A tyrosine on a loop stands out among the mostly aliphatic and small polar residues at this site on the target, an anti-sigma factor antagonist from Chlorobiales. The binder is a nanobody, with binding loops CDR1, CDR2 and CDR3. However believable they look, all structures and outcomes here are computed, not measured.

Target sequence: MHVKEHEESGIVVLKLKGDLLGGDDYQTFKDTLKKYISEGKKDFVIDLRKVTYINSSGIGMLVSGMTTVTNAEGTFKLANVEQNIHNVFTITNLISIFDVYETLEDALNAE

Starting nanobody: EVQLQASGGGLVQAGGSLRLSCAASGSIDGNYIRAWYRQSPGKERELVAKSLGDYTYYADSVKGRFTISNDAAKNTVDLQMNSLKPEDTAVYYCNAQLIDVNPRGYTLTSVWGQGTQVTVSS

The two are predicted to dock like this:
């Protein structure tokens, strides 16, 4: 997994690329979130447009990231959730715990 | 190839406690959706508790009484059941769901264990 970071109007955008398999990516993802939180930046959009593969461990990483941010009283939004990922979230009843947007623009403009 | 085995059931008086364990055989990491279901005679199997990473879910009927947890040392998913009631009497099943998603589709593999009987007498 590769992460590109930038900020848009006070919101931290994390663009994830490649395969989300958990493992070492879990720690990298969590450390990135904690870094911004320690700087007082608590509002995140996770852009999944470039994700090519995700398994249960990768989904667990996203859940752990969401928990980390919400415990810091921030916001954690998913953008560009591909239809197959959305379907799996629906079937496994995980869709209700994520704040999901079709596009990055929608996620950035929500509130 | 993955097999699950639930254990720890038995007969207990109302207000008592039981701990169920679900052991996995084969290669399965701890980052899958883990669940406990139960089924009473003549009823549909119902979800009791579910976990993935830090996320947990409990059916309303068991909230505050049941706790799902991992035991990494034993490679088990446990269900601690406290303050048991006669209506908790059922066969309890553990379940694992493994997910793989790519641009062309997804795979959801659901693995079930054999059940363990829990009987709560009044």
């Amino acid at each position: 997994m590769h992460v590109k970071e930038h900020e848009e109007s006070g919101i931290v955008v994390l663009k994830l690329k490649g395969d989300l398999l958990g493992g070492d990516d879990y720690q990298t993802f969590k450390d990135t979130l904690k870094k911004y939180i320690s700087e007082g930046k608590k509002d995140f959009v996770i852009d999944l447009r470039k994700v090519t593969y995700i398994n249960s461990s990768g989904i667990g990483m996203l859940v752990s990231g969401m928990t980390t941010v919400t415990n810091a009283e921030g916001t954690f939004k998913l953008a560009n959730v591909e239809q197959n990922i959305h379907n799996v979230f629906t079937i496994t009843n995980l869709i209700s715990i994520f704040d999901v947007y079709e596009t990055l623009e929608d996620a950035l403009n929500a509130e | 190839e993955v097999q699950l085995q639930a254990s720890g059931g038995g007969l207990v008086q109302a207000g008592g406690s039981l701990r169920l364990s679900c052991a996995a055989s084969g290669s399965i990491d701890g980052n899958y959706i883990r669940a406990w279901y139960r089924q009473s005679p003549g009823k549909e199997r119902e979800l009791v508790a579910k976990s993935l990473g830090d996320y947990t879910y409990y059916a309303d009927s068991v909230k505050g009484r049941f706790t799902i947890s991992n035991d990494a040392a034993k490679n088990t998913v446990d269900l601690q059941m406290n303050s048991l009631k006669p209506e908790d009497t059922a066969v309890y099943y553990c379940n694992a769901q493994l997910i793989d998603v790519n641009p062309r589709g997804y795979t959801l593999t659901s693995v079930w264990g054999q059940g363990t009987q829990v009987t709560v007498s009044s």

Residues are numbered sequentially along each chain, not by an antibody scheme. Each variant carries mutations in the nanobody and is compared with its parent, the best design up to that point.

Problem: What happens when CDR3 takes two conservative mutations, isoleucine 99 to leucine and aspartate 100 to glutamate?

Solution: Predicted affinity decreases, and the parent stays. Leu99 keeps the backbone hydrogen bonds with target Ser56 and still touches target Ile59 and Val88, but no longer packs against the serine. Glu100 engages target Tyr53 as aspartate does, and binder Asn31 gains a backbone hydrogen bond to Ser56. Isoleucine's branching may fit better, though either mutation could be responsible.

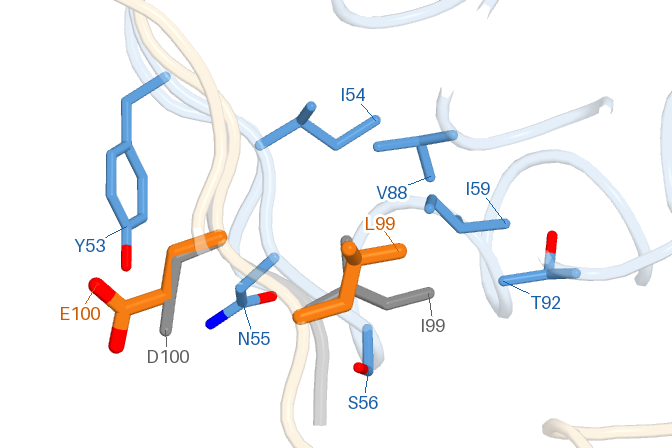
Isoleucine 99 to leucine and aspartate 100 to glutamate, with old side chains gray, new ones orange, and target residues including Tyr53, Ser56 and Val88 blue. Each close-up shows one of several predicted models, with close polar atoms joined by dashes; the text goes by what most predictions agree on, which may be fewer bonds.

Problem: How does CDR3 fare with valine 101 to methionine and leucine 108 to tryptophan?

Solution: The variant scores below the parent and is dropped. Met101 retains the backbone pairing with target Ile54 but exchanges contact with target Asn84 for Ile59. Position 108 shifts from target Thr92 to Ile91. Both side chains remain hydrophobic, so the trouble may be the size or shape of either.

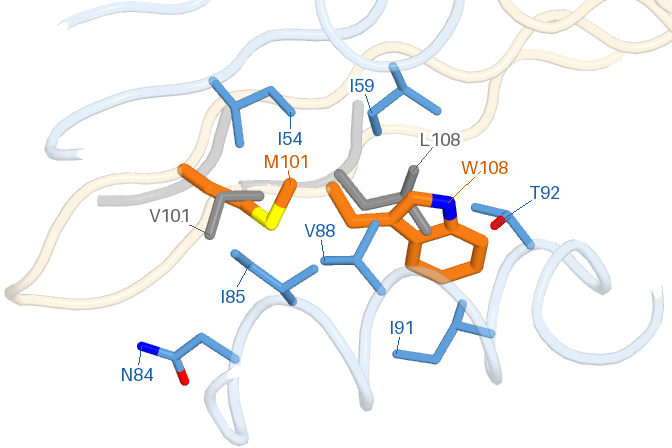
Valine 101 to methionine and leucine 108 to tryptophan, with target Ile54, Ile59, Asn84, Ile91 and Thr92.

Problem: What follows from aspartate 29 to glutamate in CDR1, with leucine 98 to valine in CDR3?

Solution: The variant scores level with the parent, and neither mutation is kept. Asp29 only grazes target Ser57, and Glu29 has no lasting contact. Either residue at 98 merely brushes target Ser56, so little direct contact is at stake.

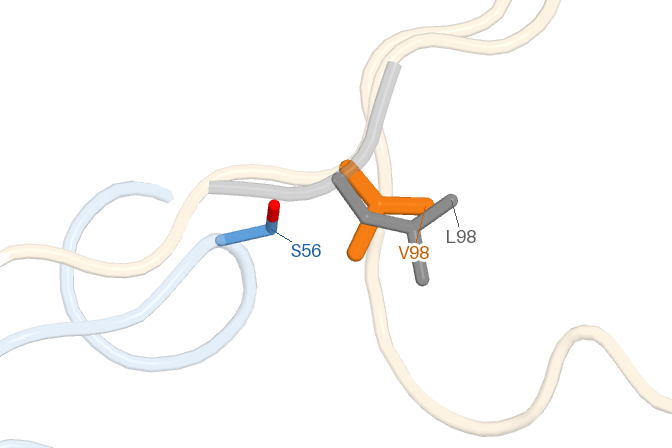
Leucine 98 to valine beside target Ser56.

Problem: What does tyrosine 55 to asparagine do in CDR2?

Solution: It is predicted to impair binding severely, so tyrosine stays. The parent's ring lies against target Leu94 and Ile97, whereas the variant cannot be placed reliably on the target. A short, polar amide probably covers this hydrophobic patch poorly.

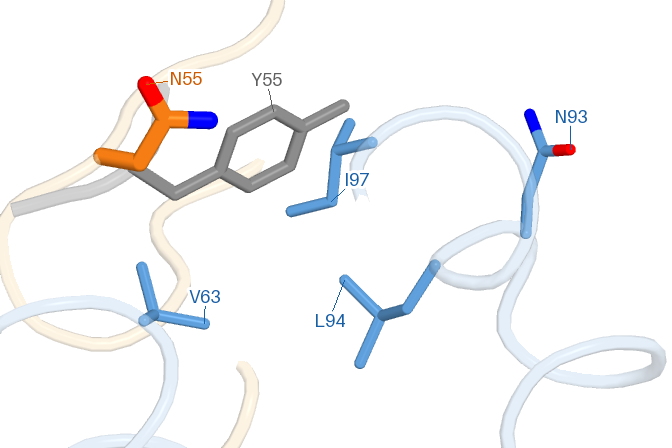
Tyrosine 55 to asparagine, with the variant overlaid on the parent's pose near target Val63, Leu94 and Ile97.

Problem: How does the design respond to glycine 105 to proline in CDR3?

Solution: By the model, it is far less likely to bind, and glycine is retained. Gly105 hardly meets target Asn84, yet the variant has no dependable bound arrangement. So slight a contact does not explain the loss. Proline restricts the backbone and may forbid a loop shape that glycine allows.

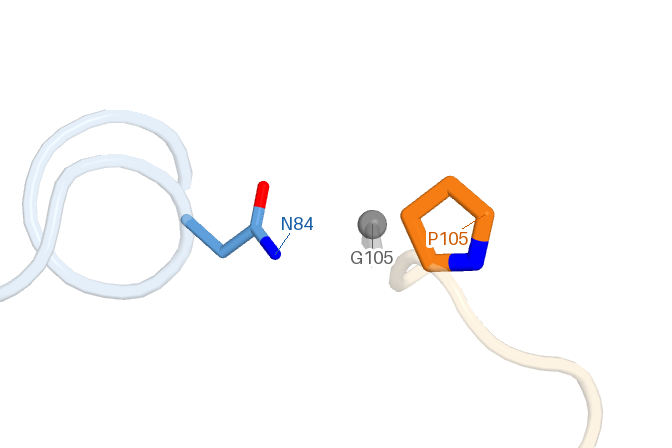
Glycine 105 to proline near target Asn84.

Problem: What comes of pairing isoleucine 99 to valine with valine 101 to lysine in CDR3?

Solution: Predicted affinity decreases sharply, and the pair is discarded. In the parent, Ile99 meets target Ile59 and Val88, while Val101 nestles among target Ile54, Ile85 and Val88. The variant yields no trustworthy pose. Burying lysine's charge among hydrophobic side chains is a likely cost, although shortening residue 99 may contribute.

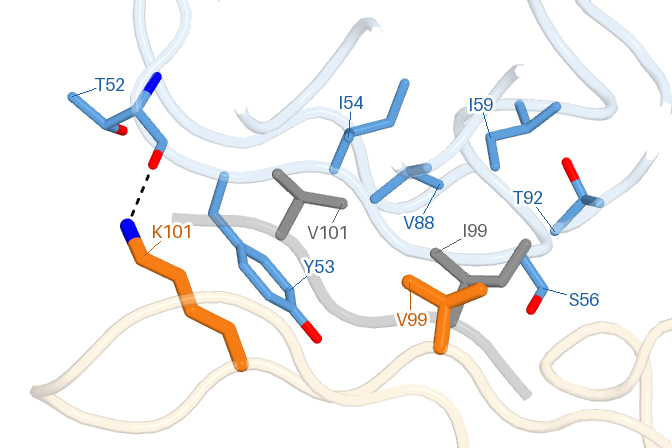
Isoleucine 99 to valine and valine 101 to lysine, with target Ile54, Ser56, Ile59 and Val88.

Problem: What is the effect of aspartate 29 to histidine in CDR1 and arginine 104 to serine in CDR3?

Solution: Predicted affinity is essentially unchanged, and the parent stands. Before and after, residue 29 skims target Ser57 and residue 104 skims target Asn84. Neither of the original charges appears to have an important partner on the target.

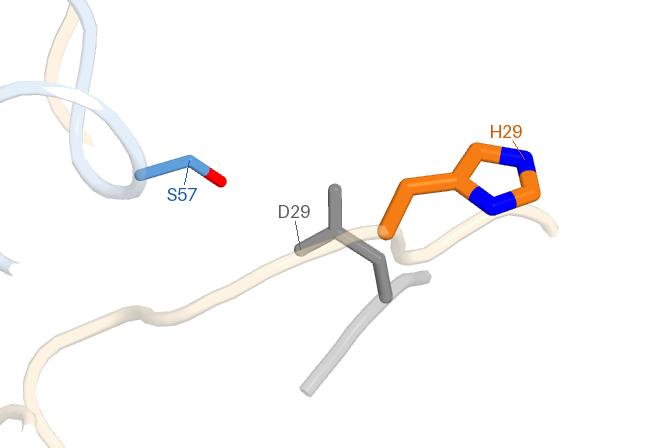
Aspartate 29 to histidine beside target Ser57.

Problem: How does leucine 98 to phenylalanine in CDR3 compare with the parent?

Solution: It scores above the parent and replaces it. The contacts do not explain the gain, since phenylalanine, like leucine, only brushes target Ser56. The ring might support the loop from within the nanobody in a way that leucine and valine do not.

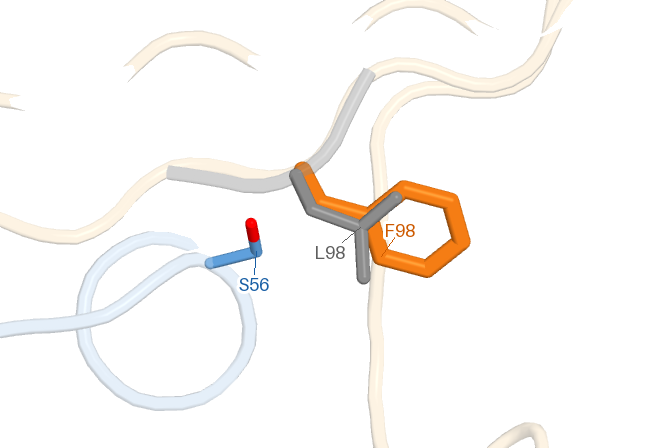
Leucine 98 to phenylalanine beside target Ser56.

Problem: What if CDR3 receives isoleucine 99 to asparagine and aspartate 100 to glycine?

Solution: The variant scores far below the parent and is set aside. No reliable complex emerges. The mutations remove both the hydrophobic side chain lying against target Ile59 and Val88 and the carboxylate that hydrogen-bonds to target Tyr53. Either loss could matter, and glycine may also loosen the loop.

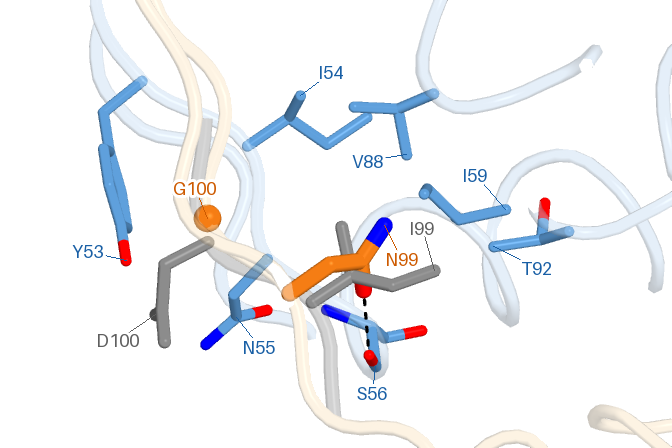
Isoleucine 99 to asparagine and aspartate 100 to glycine, with target Tyr53, Ser56, Ile59 and Val88.

Problem: What results from asparagine 31 to tryptophan in CDR1, together with glutamine 97 to leucine in CDR3?

Solution: The pair is predicted to improve binding, and both mutations carry forward. Asn31 contacts target Ser57, partly by pairing backbone with backbone. Trp31 loses that pairing but keeps a backbone hydrogen bond to the serine and extends its packing to target Tyr26 and Gly60. Residue 97 stays marginal, near target Ser56 and Thr92, while binder Leu108 trades target Thr92 for Val88. The broad indole ring plausibly helps, but its effect cannot be separated from that of Leu97.

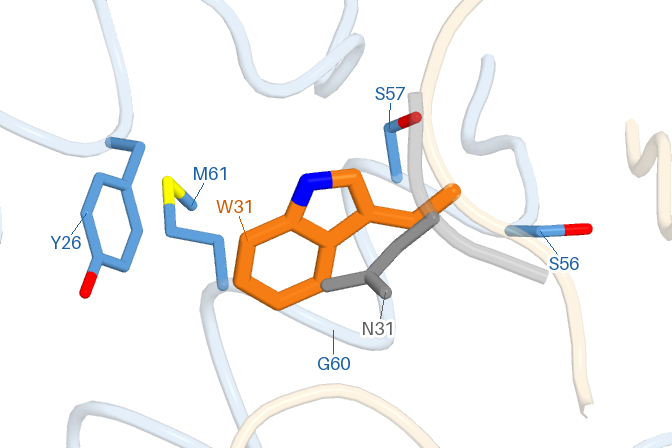
Asparagine 31 to tryptophan, with target Tyr26, Ser57 and Gly60.

Problem: How does CDR2 fare with leucine 52 to alanine and aspartate 54 to tryptophan?

Solution: The model makes this variant less likely to bind, so it is not kept. Leu52 rests against target Ile59 and Gly60, whereas alanine scarcely reaches the target. Trp54 touches target Met66 in place of aspartate's hydrogen bond to target Ser64 and packing on Thr67. Other contacts shift too, with binder Tyr55 leaving target Leu94. The new ring apparently fails to repay these losses.

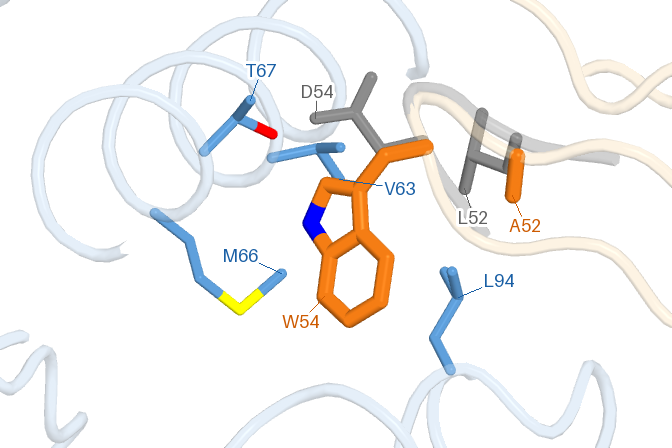
Leucine 52 to alanine and aspartate 54 to tryptophan, with the parent overlaid on the new pose near target Val63, Met66, Thr67 and Leu94.

Problem: What happens with tyrosine 32 to histidine in CDR1 and leucine 108 to phenylalanine in CDR3?

Solution: Predicted affinity decreases, leaving the parent in place. Residue 32 has only a glancing contact with target Ser56 either way. Phe108 keeps target Val88 and Ile91 and adds Thr92, but binder Trp31 loses target Gly60. An added contact need not mean a better design. As with tryptophan at 108, a second mutation prevents blaming the ring alone.

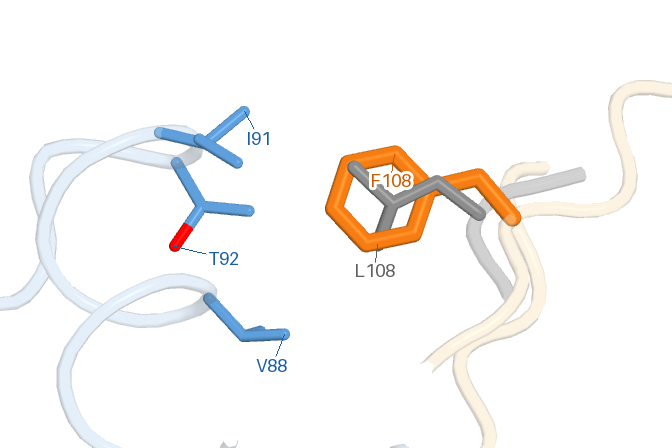
Leucine 108 to phenylalanine, with target Val88, Ile91 and Thr92.

Problem: What does asparagine 102 to lysine do in CDR3?

Solution: It scores about even with the parent and is not adopted. Lysine still leans on target Tyr53, but the backbone hydrogen bond to target Asn84 disappears. That bond seems dispensable here, or its loss is offset.

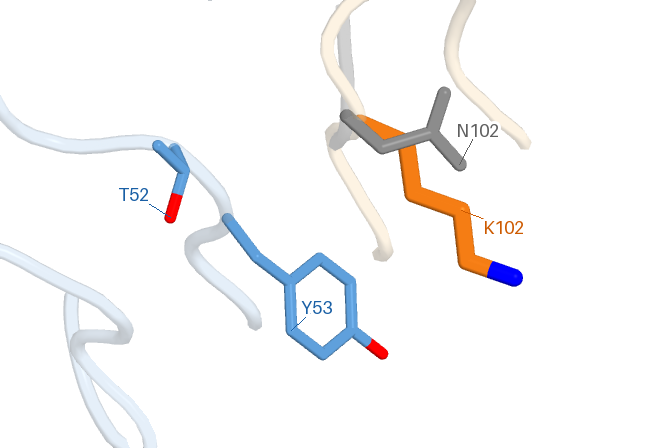
Asparagine 102 to lysine beside target Thr52 and Tyr53.

Problem: How does the design respond to tyrosine 106 to phenylalanine in CDR3?

Solution: Predicted binding holds steady, and tyrosine remains. Without its hydroxyl, the ring loses target Asn87 but still covers target Asn84, Val88 and Ile91. This suggests that the hydroxyl contributes little.

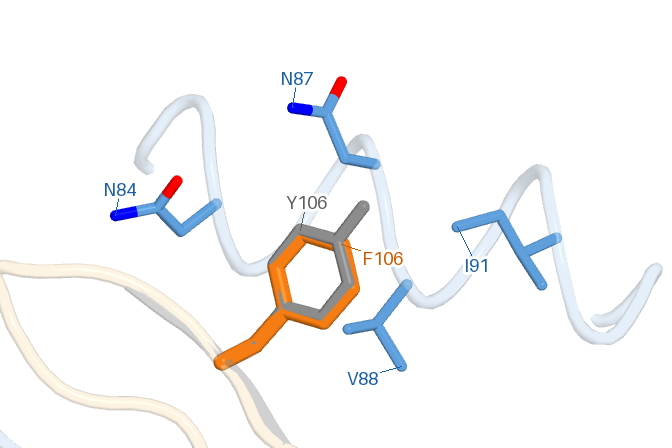
Tyrosine 106 to phenylalanine, with target Asn84, Asn87, Val88 and Ile91.

Problem: What follows from tyrosine 55 to phenylalanine and tyrosine 57 to isoleucine in CDR2?

Solution: Predicted affinity increases, and this variant becomes the parent. Phe55 keeps target Ile97 and exchanges target Val63 and Leu94 for Met66. Binder Tyr57 has no stable contact, but Ile57 rests against target Asn93, which also gains a hydrogen bond from binder Lys50. Binder Leu52 leaves target Ile59 and Gly60, while binder Trp31 shifts its packing from target Ser57 to Ser56 and Ile59. The benefit may come from this broader resettling, and neither mutation can claim it alone.

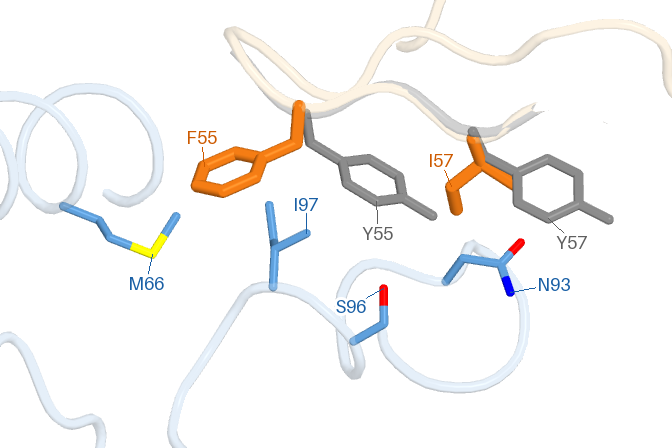
Tyrosine 55 to phenylalanine and tyrosine 57 to isoleucine, with the earlier binder overlaid on the new pose near target Met66, Asn93 and Ile97.

Problem: What is the effect of leucine 52 to serine in CDR2?

Solution: The mutation is predicted to impair binding greatly and is rejected. In this parent, Leu52 sits against target Asn93, Leu94 and Ile97, while serine only grazes target Val63 and Leu94. Binder Lys50 also loses its hydrogen bonds to target Thr92 and Asn93, and binder Trp31 its bond to target Ser57. Hydrophobic bulk here probably steadies the wider interface, which also fits the alanine variant.

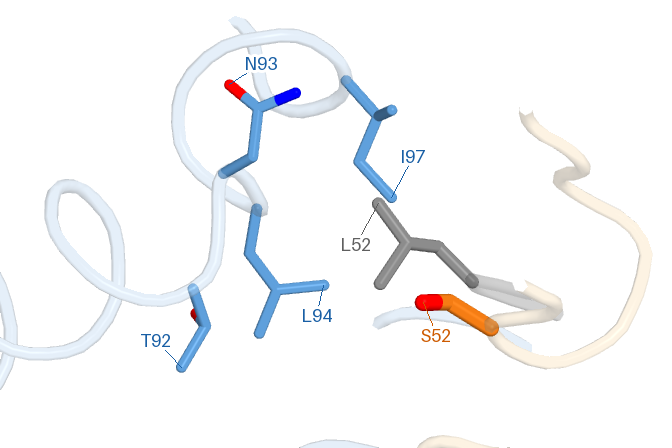
Leucine 52 to serine, with target Thr92, Asn93, Leu94 and Ile97.

Problem: What comes of isoleucine 33 to valine in CDR1 with phenylalanine 55 to leucine in CDR2?

Solution: The variant is much less likely to bind, by the model, and the parent stays. Ile33 reaches target Thr92, but valine finds no steady partner. Leu55 keeps target Ile97 and swaps Met66 for Val63. Binder Asp54 gains a hydrogen bond to target Ser64, yet binder Trp31, Lys50 and Leu52 lose contacts with target Ile59, Asn93 and Ile97, respectively. Trimming either side chain, or both, may loosen the fit.

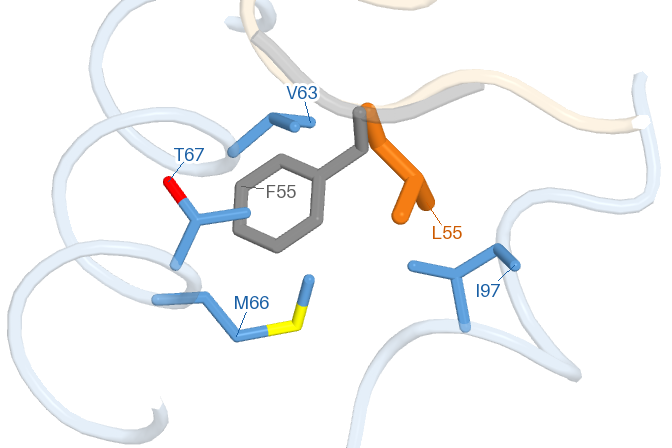
Phenylalanine 55 to leucine, with the parent overlaid on the new pose near target Val63, Met66 and Ile97.

The best design scores far above the starting nanobody and has a confidently predicted interface. It carries asparagine 31 to tryptophan, tyrosine 55 to phenylalanine, tyrosine 57 to isoleucine, glutamine 97 to leucine and leucine 98 to phenylalanine.

Final nanobody: EVQLQASGGGLVQAGGSLRLSCAASGSIDGWYIRAWYRQSPGKERELVAKSLGDFTIYADSVKGRFTISNDAAKNTVDLQMNSLKPEDTAVYYCNALFIDVNPRGYTLTSVWGQGTQVTVSS

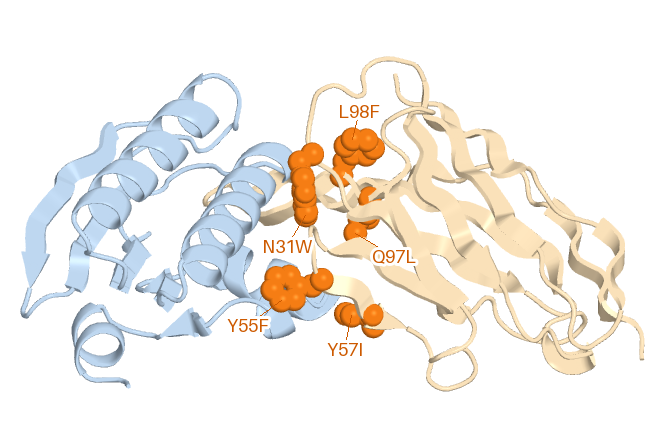
The whole final complex, with the target pale blue, the binder pale orange and side chains that differ from the start as orange spheres.

Against this target, the predictions favor closely fitted hydrophobic side chains supported by backbone hydrogen bonds. In CDR3, the branched Ile99 and Val101 pair with the backbone of target Ser56 and Ile54 and cover the patch around target Val88. Binder Asp100 engages target Tyr53, while an aromatic ring at 106 and leucine at 108 cover target Val88 and Ile91. Phenylalanine is favored at binder position 98 and glycine at 105, despite their scant contact.

In the other loops, the favored binder has leucine at 52 and an aromatic ring at 55 near target Ile97, with Ile33, Lys50 and Ile57 meeting target Thr92 and Asn93. Its Trp31 spreads over the target helix from Ser56 to Gly60. The support for binder Trp31 with Leu97, and Phe55 with Ile57, applies to each as a pair.

Binder positions 29, 102 and 104 tolerate the polar replacements tried. The predictions argue most clearly against small polar residues at 52 or 55 and proline at 105. Paired mutations also warn against polarity or charge at 99 and 101, large rings at 108, and shrinking 33 and 55 together.